The surface covered by the nanobody lay on a Streptomyces anti-sigma-factor antagonist, where helices and their adjoining loops formed a hydrophobic patch bordered by polar and charged side chains.

Target sequence: MLTESGGSIEIVAHEHALVIVLSGSFDFSDRNDLDPVWEEAARRQTRAVVVDLAAVDFGDSTLLNWLIAGLRLQQRLERVFVLAGPFHEAVDRLFTVTGLDRAITRTPTRQDALDLSKPTP

Starting nanobody sequence: EVQLVESGGGLVQAGGSLRLSCAASGFTFSSAVMGWYRQAPGKQRVVVASILNSGYTFYPDSVKGRFTISRDNAKNTVYLQMNSLKPEDTAVYYCAKIDFGRSSPGHWGQGTQVTVSS

Predicted starting complex, target first:
């Protein structure tokens, strides 16, 4: 799906995770495209939610608030919640300037996030 | 013009408490991400608390459980409650409007000195 800023949001089901793939830039103009994503994710049967940010080249407080809202939701649903990189400098700044470096689990790649999503034997 | 004015610093004994205030003007306060930073002599400024416009708060481990950031959008004011103060908390404390552009947090106050004696 294309967003107001011309980026995209895709939801991809994997065996143990729902992967939300963001592309492009995300600011206040994209909030109406972002907000419904969490309702859709809550309806899906999954043990983990992965947000893939590798193709995101800009975000501001809109993206940050959306990620935090997602974290809260997945915690309430007792799901694993992971952000997948690699992370553009602008995205890294969301976490470093706020002190959120360890608030959400982040992995270098989507595959690493999917590995964290697998059930423990 | 963004203006941030800190107050409430001072000298306090270890184990004591202080409350810092930051009066803000020149921007839409309710939409801003705000923070408190500190700079000890010879060190770089580091974040000690941040608060999103939604009210979510974040702290580094060194102050978690001891420091509390809050905001009053009606008064355009952000606060830092500091409890169980330690000598290593001695620093100049800066209020900041955090911008997510390519540079560091965009706007700073003049700072207020906090000195914790042993």
């Amino acid at each position: 799906m294309l967003t107001e800023s011309g980026g995209s949001i895709e939801i991809v089901a994997h065996e143990h995770a729902l992967v939300i793939v963001l592309s492009g830039s995300f600011d206040f103009s994209d909030r109406n495209d972002l907000d419904p994503v969490w309702e859709e994710a809550a309806r899906r049967q999954t043990r983990a939610v992965v947000v893939d940010l590798a193709a995101v080249d800009f975000g501001d407080s809109t993206l940050l608030n959306w990620l935090i809202a997602g974290l809260r939701l997945q915690q309430r649903l007792e799901r694993v919640f992971v952000l997948a990189g690699p992370f553009h400098e602008a995205v890294d700044r969301l976490f470093t300037v706020t002190g959120l470096d360890r608030a959400i689990t982040r992995t270098p790649t989507r595959q690493d996030a999917l590995d964290l999503s697998k059930p423990t034997p | 013009e963004v203006q941030l004015v800190e107050s409430g610093g001072g000298l306090v004994q270890a184990g004591g408490s202080l409350r810092l205030s930051c009066a803000a003007s020149g921007f839409t306060f309710s939409s801003a991400v705000m923070g408190w930073y500190r700079q000890a002599p010879g060190k770089q400024r580091v974040v000690v608390a941040s608060i999103l416009n939604s009210g979510y708060t974040f702290y580094p481990d060194s102050v978690k459980g001891r420091f509390t950031i809050s905001r009053d959008n009606a008064k355009n004011t952000v606060y830092l409650q500091m409890n169980s103060l330690k000598p290593e908390d001695t620093a100049v404390y800066y209020c900041a409007k955090i911008d997510f552009g390519r540079s560091s947090p965009g706007h700073w106050g003049q700072g207020t000195q906090v000195t914790v004696s042993s």

All structures and binding outcomes were computational estimates, and none was measured. Numbering ran sequentially along each chain, without an antibody scheme. Substitutions were always in the nanobody, and each mutant was compared with the baseline, the best design up to that point.

The first mutant combined N53D in CDR2 with R102S in CDR3. N53 had hydrogen-bonded to target N65, while binder R102 only grazed target R93. Predicted affinity was greatly improved, and both substitutions entered the baseline. D53 kept the hydrogen bond and S102 made no lasting contact. The more negative charge may have helped, although this mutant could not separate the two changes.

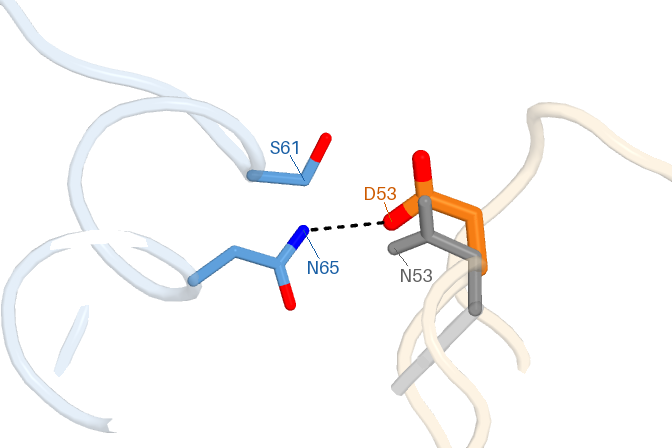
N53D near target S61 and N65, with the old side chain gray, the new one orange and target residues blue. Throughout, dashed lines are the polar contacts of just the one model drawn; the text follows the consensus of the predictions, so the two can differ.

F58N replaced a CDR2 ring that rested against target I68, T98 and L100. In its presence, modelled binding appeared enhanced, and it was carried forward. N58 hydrogen-bonded to the backbone of target G99, and both it and binder Y56 touched target L100. A compact polar residue probably suited the loop edge in this arrangement.

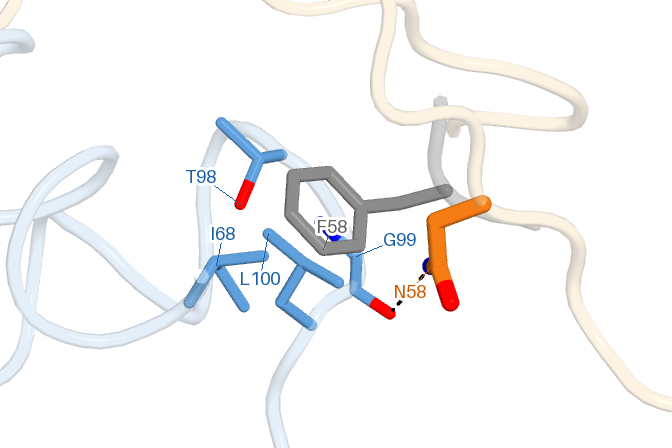
F58N beside target I68, T98, G99 and L100.

D53Q and F100Y altered the partner of target N65 and a CDR3 ring nestled among target D60, S61, L64, L94, V97 and T98. Predicted binding suffered severely, and the baseline stood. The nanobody could not be placed reliably, so neither substitution could be singled out.

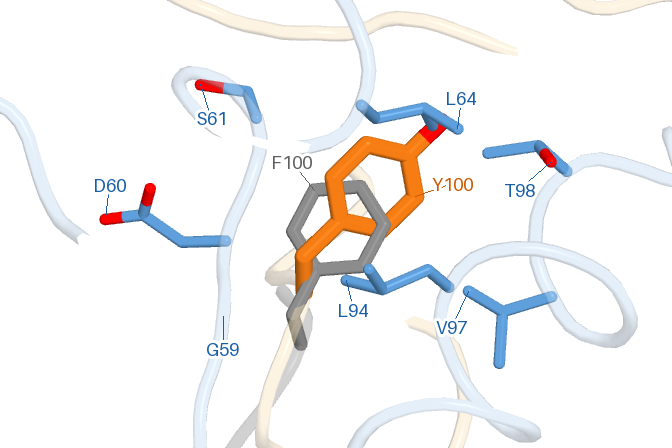
F100Y superimposed on the earlier pose, near target S61, L64, L94 and V97.

S50T was paired with S103E. S50 had touched target T98 and hydrogen-bonded to its backbone, whereas S103 had no regular partner. The pair reduced predicted binding and was dropped. T50 preserved the serine's interactions and E103 gained none, leaving the decline unexplained.

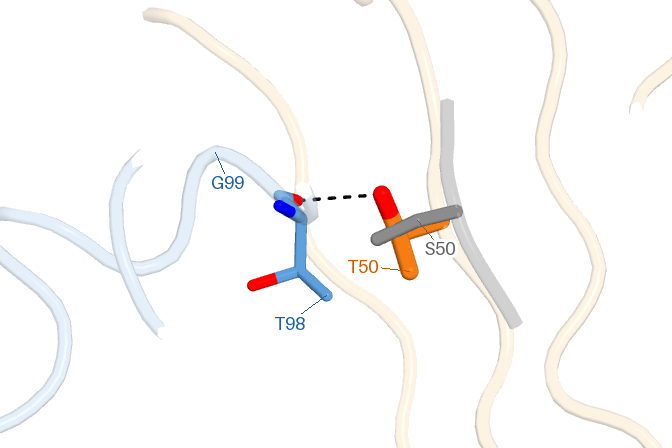
S50T next to target T98 and G99.

I98R and F100Y changed two hydrophobic CDR3 residues, the isoleucine lying against target V97 and T98 and the phenylalanine also reaching target L64 and L94. Under these substitutions, computed binding was far worse, and neither was kept. No dependable pose emerged; burying a charge and a hydroxyl on this patch may have been costly.

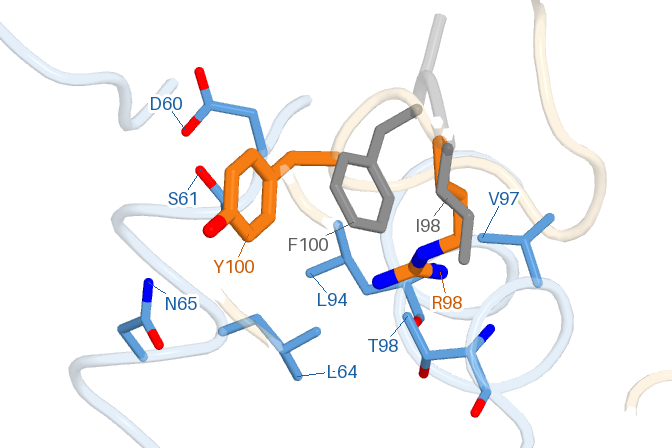
I98R and F100Y overlaid on the earlier pose, with target L64, L94, V97 and T98.

N58Y exchanged the asparagine that engaged target G99 and L100 for an aromatic residue. Given this substitution, binding was expected to be greatly diminished, and the baseline was retained. Y58 still hydrogen-bonded to the G99 backbone, but framework V47 lost contact with target T98, suggesting that the ring disturbed neighboring packing in this background.

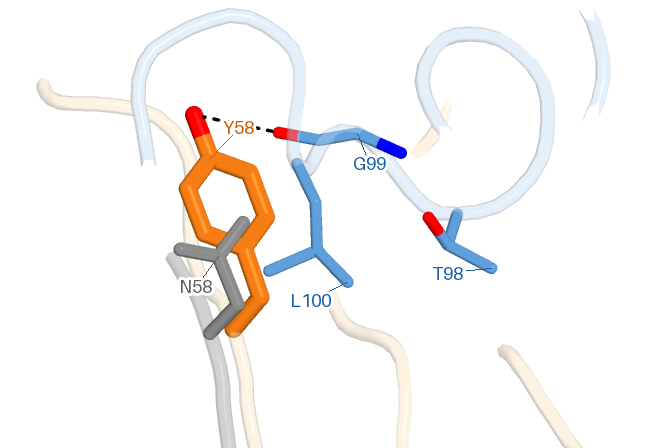
N58Y alongside target T98, G99 and L100.

D53N restored the starting residue opposite target N65. Predicted affinity was heavily compromised, so aspartate stayed. Both residues hydrogen-bonded to N65, and the contacts therefore offered no explanation. Because they are nearly identical in shape, the reversion pointed to the negative charge as a likely contributor to the first mutant's gain.

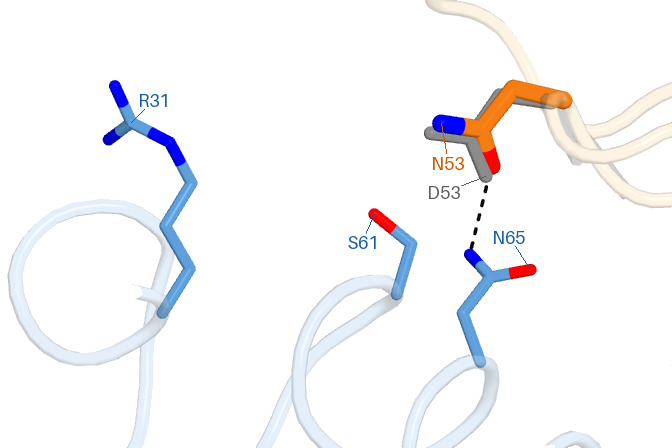
D53N with target R31, S61 and N65.

Y56F removed a hydroxyl from a ring touching target I68, R72 and L100, while F100Y added one to the ring on the hydrophobic patch. With both present, modelled binding appeared much diminished, and the mutant was discarded. F56 kept its partners. Y100 hydrogen-bonded to target S61 but lost target L64, L94, V97 and T98, probably a poor trade for one polar bond.

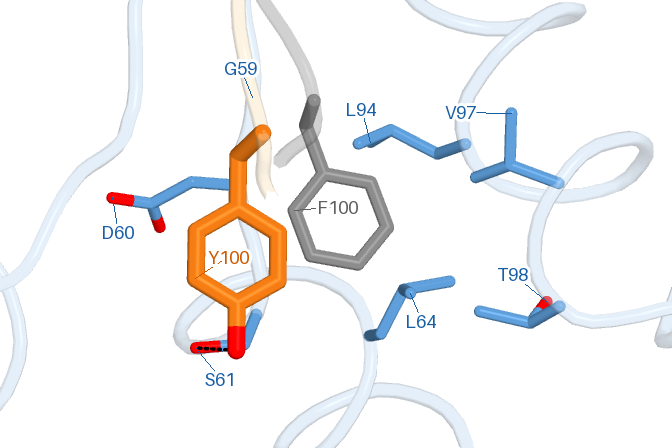
F100Y amid target D60, S61, L64, L94 and V97.

S31N in CDR1 was combined with N58Y. S31 had no persistent contact, and N58 engaged target G99 and L100. Predicted binding improved, and this mutant became the baseline. N31 only brushed target S61, while Y58 lay against target V97, T98 and G99. Binder V47 and S50 switched from target T98 to V97, and binder Y37 exchanged its hydrogen bond to the V97 backbone for packing. Since N58Y alone had fared badly, S31N made the difference, perhaps by favoring this rearrangement, although its own faint contact did not show how.

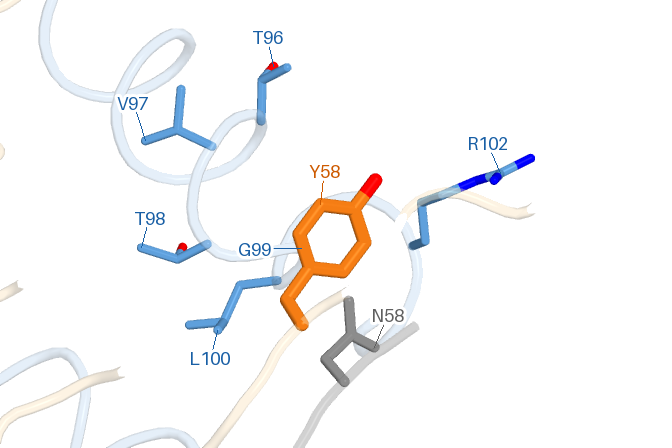
N58Y near target V97, T98, G99 and L100.

Y56L and Y58V replaced two CDR2 rings, the former touching target I68 and L100 and the latter target V97 through G99. Their joint effect was to cut predicted binding sharply, and both tyrosines were retained. The pose shifted, with L56 meeting target N65, I68 and R72 and V58 meeting target I68, G99 and L100. Binder Y37, V47 and S50 reverted to their earlier contacts, suggesting that the smaller residues could not sustain the rearranged interface.

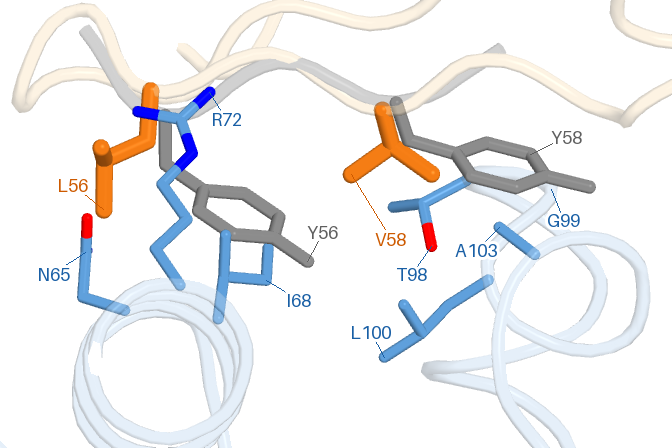
Y56L and Y58V near target I68, R72, G99 and L100, with the old binder superimposed on the new pose.

Y58R and F100Y changed the ring beside target V97 through G99 and the ring that now touched target F58, G59, D60, S61, L64 and L94. Under this pair, computed binding was far worse, and the baseline held. No credible pose was found, so the added polarity was only a possible cause.

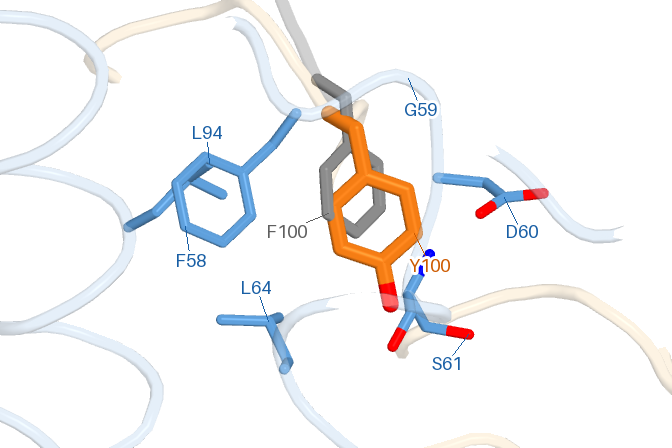
F100Y placed on the earlier pose, among target F58, S61, L64 and L94.

Y58L was tested with S103W. Y58 had covered target V97 through G99, and S103 had hydrogen-bonded through its backbone to target R93. Given these changes, much weaker binding was expected, and neither was adopted. L58 touched target T98 and L100, W103 traded the R93 bond for contact with target A90, and binder L52 lost target T98. Binder Y37 and S50 again reverted, possibly because the tyrosine had supported their newer arrangement.

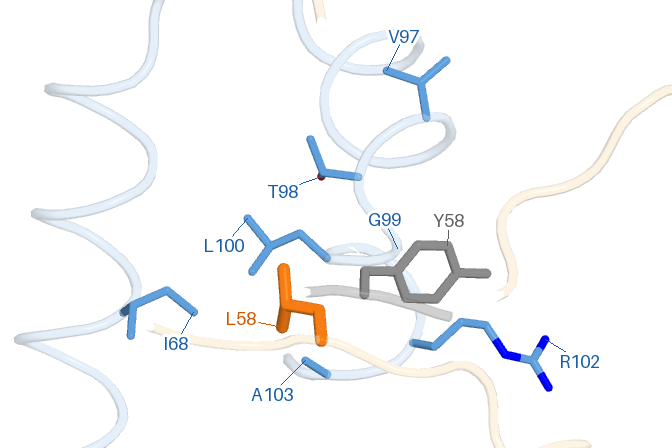
Y58L beside target V97, T98, G99 and L100.

F100E and G101S altered the ring against target L64 and L94 and a glycine that skimmed target F58, A90 and R93. Predicted affinity was severely compromised, and the pair was rejected. No reliable pose remained. A carboxylate would plausibly be unwelcome among leucines, and losing glycine may also have strained the loop.

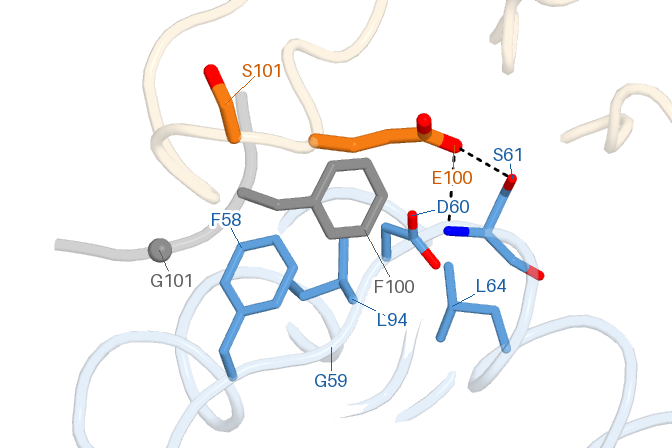
F100E and G101S with target F58, D60, L64 and L94.

Y56N and Y58H put smaller polar residues in place of the tyrosines covering target I68 and V97 through L100. In their presence, modelled binding appeared greatly diminished, and the baseline was unchanged. The placement of the nanobody became uncertain, perhaps through loss of the broad packing surface of the two rings.

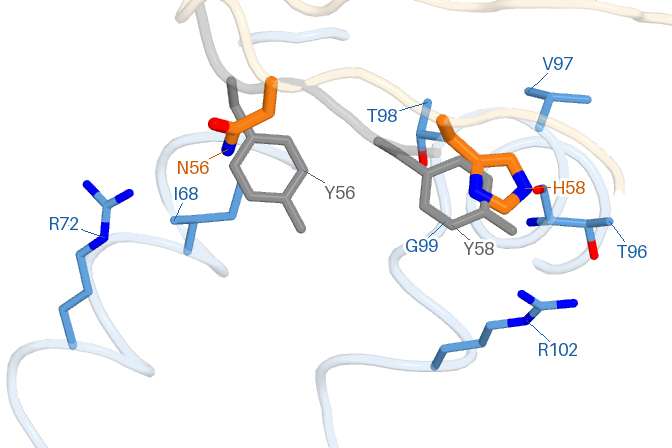
Y56N and Y58H near target I68, R72, V97 and G99.

D53Q was combined with P105S. D53 had hydrogen-bonded to target S61 and N65, while P105 scarcely reached target R93. Predicted binding suffered badly, and neither was carried forward. No trustworthy contacts could be read, but the result was consistent with a need for aspartate, without excluding a role for proline in shaping CDR3.

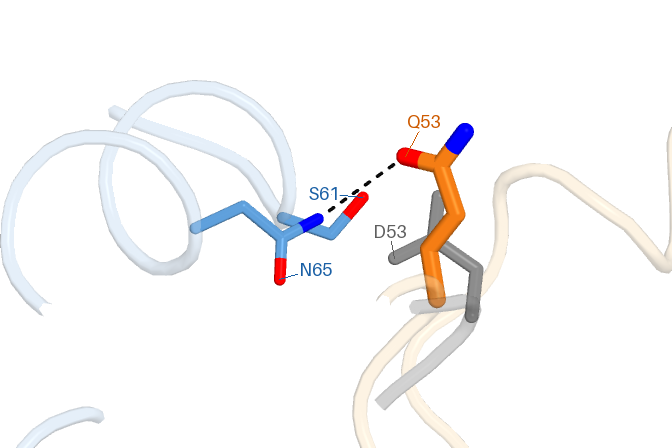
D53Q beside target S61 and N65.

Y56L and S103W changed the ring on target I68 and L100 and the serine whose backbone bonded to target R93. Together they greatly reduced predicted binding and were set aside. The complex had no well-defined pose. Both had appeared in other unfavorable pairs but never alone, so their shares remained unresolved.

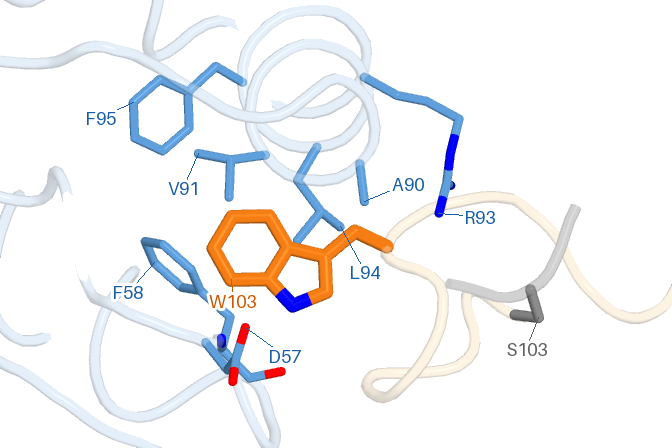
S103W overlaid on the earlier pose, near target F58, A90, R93 and L94.

L52D and S54N replaced a leucine lying against target L64 and T98 and a serine hydrogen-bonded to target N65. Under these substitutions, computed binding was far worse, and the baseline remained. No convincing pose was obtained. Forcing a charge against target L64 was a plausible cause, though S54N may have contributed.

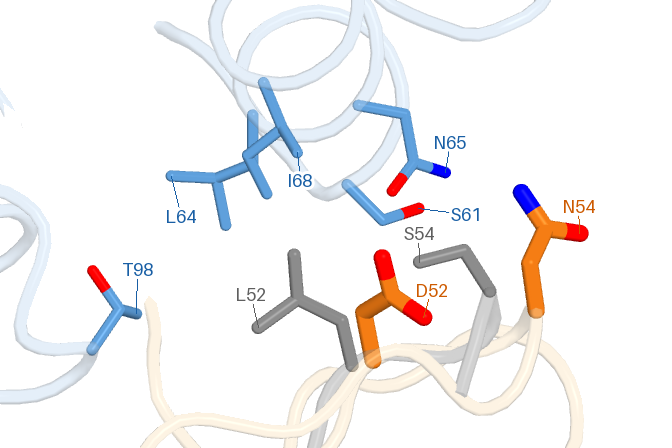
L52D and S54N with target L64, N65 and T98.

The best design overall was the mutant that introduced S31N with N58Y. It differed from the start by S31N, N53D, F58Y and R102S, had a confidently modelled interface, and was predicted to bind far better.

Final nanobody sequence: EVQLVESGGGLVQAGGSLRLSCAASGFTFSNAVMGWYRQAPGKQRVVVASILDSGYTYYPDSVKGRFTISRDNAKNTVYLQMNSLKPEDTAVYYCAKIDFGSSSPGHWGQGTQVTVSS

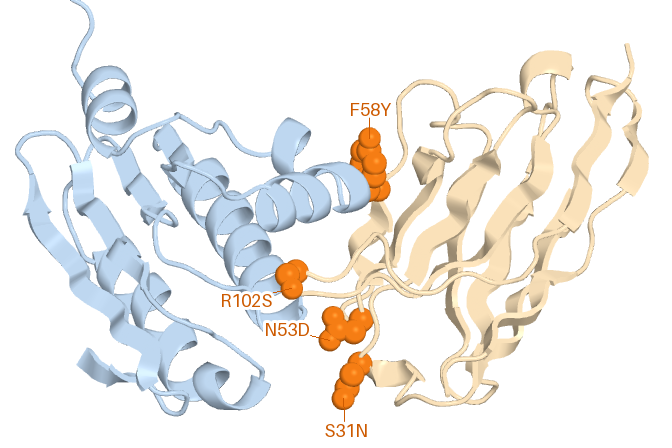
The final complex, with the target pale blue, the binder pale orange and side chains that differ from the start as orange spheres.

The predictions favored a hydrophobic center, with binder F100 against target L64, L94 and the F58 to D60 loop, L52 against target L64 and T98, and Y37, V47 and I98 around target V97. At the rim, they favored aspartate at binder position 53, facing target S61 and N65. The best design also kept Y56 on target I68 and L100, hydrogen bonds from S50, S54 and the S103 backbone, and a salt bridge from binder D61 to target R102. The preference at binder position 58 depended on context: asparagine outperformed both aromatic residues alongside S31, whereas tyrosine was favored in combination with N31.

The predictions argued against neutralizing binder D53, placing charges at binder positions 52, 98 or 100, or shrinking the two CDR2 tyrosines of the best design. Every mutant containing F100Y or S103W was also strongly disfavored. Apart from the result for D53, these cautions rested on paired substitutions and were less certain for any single residue.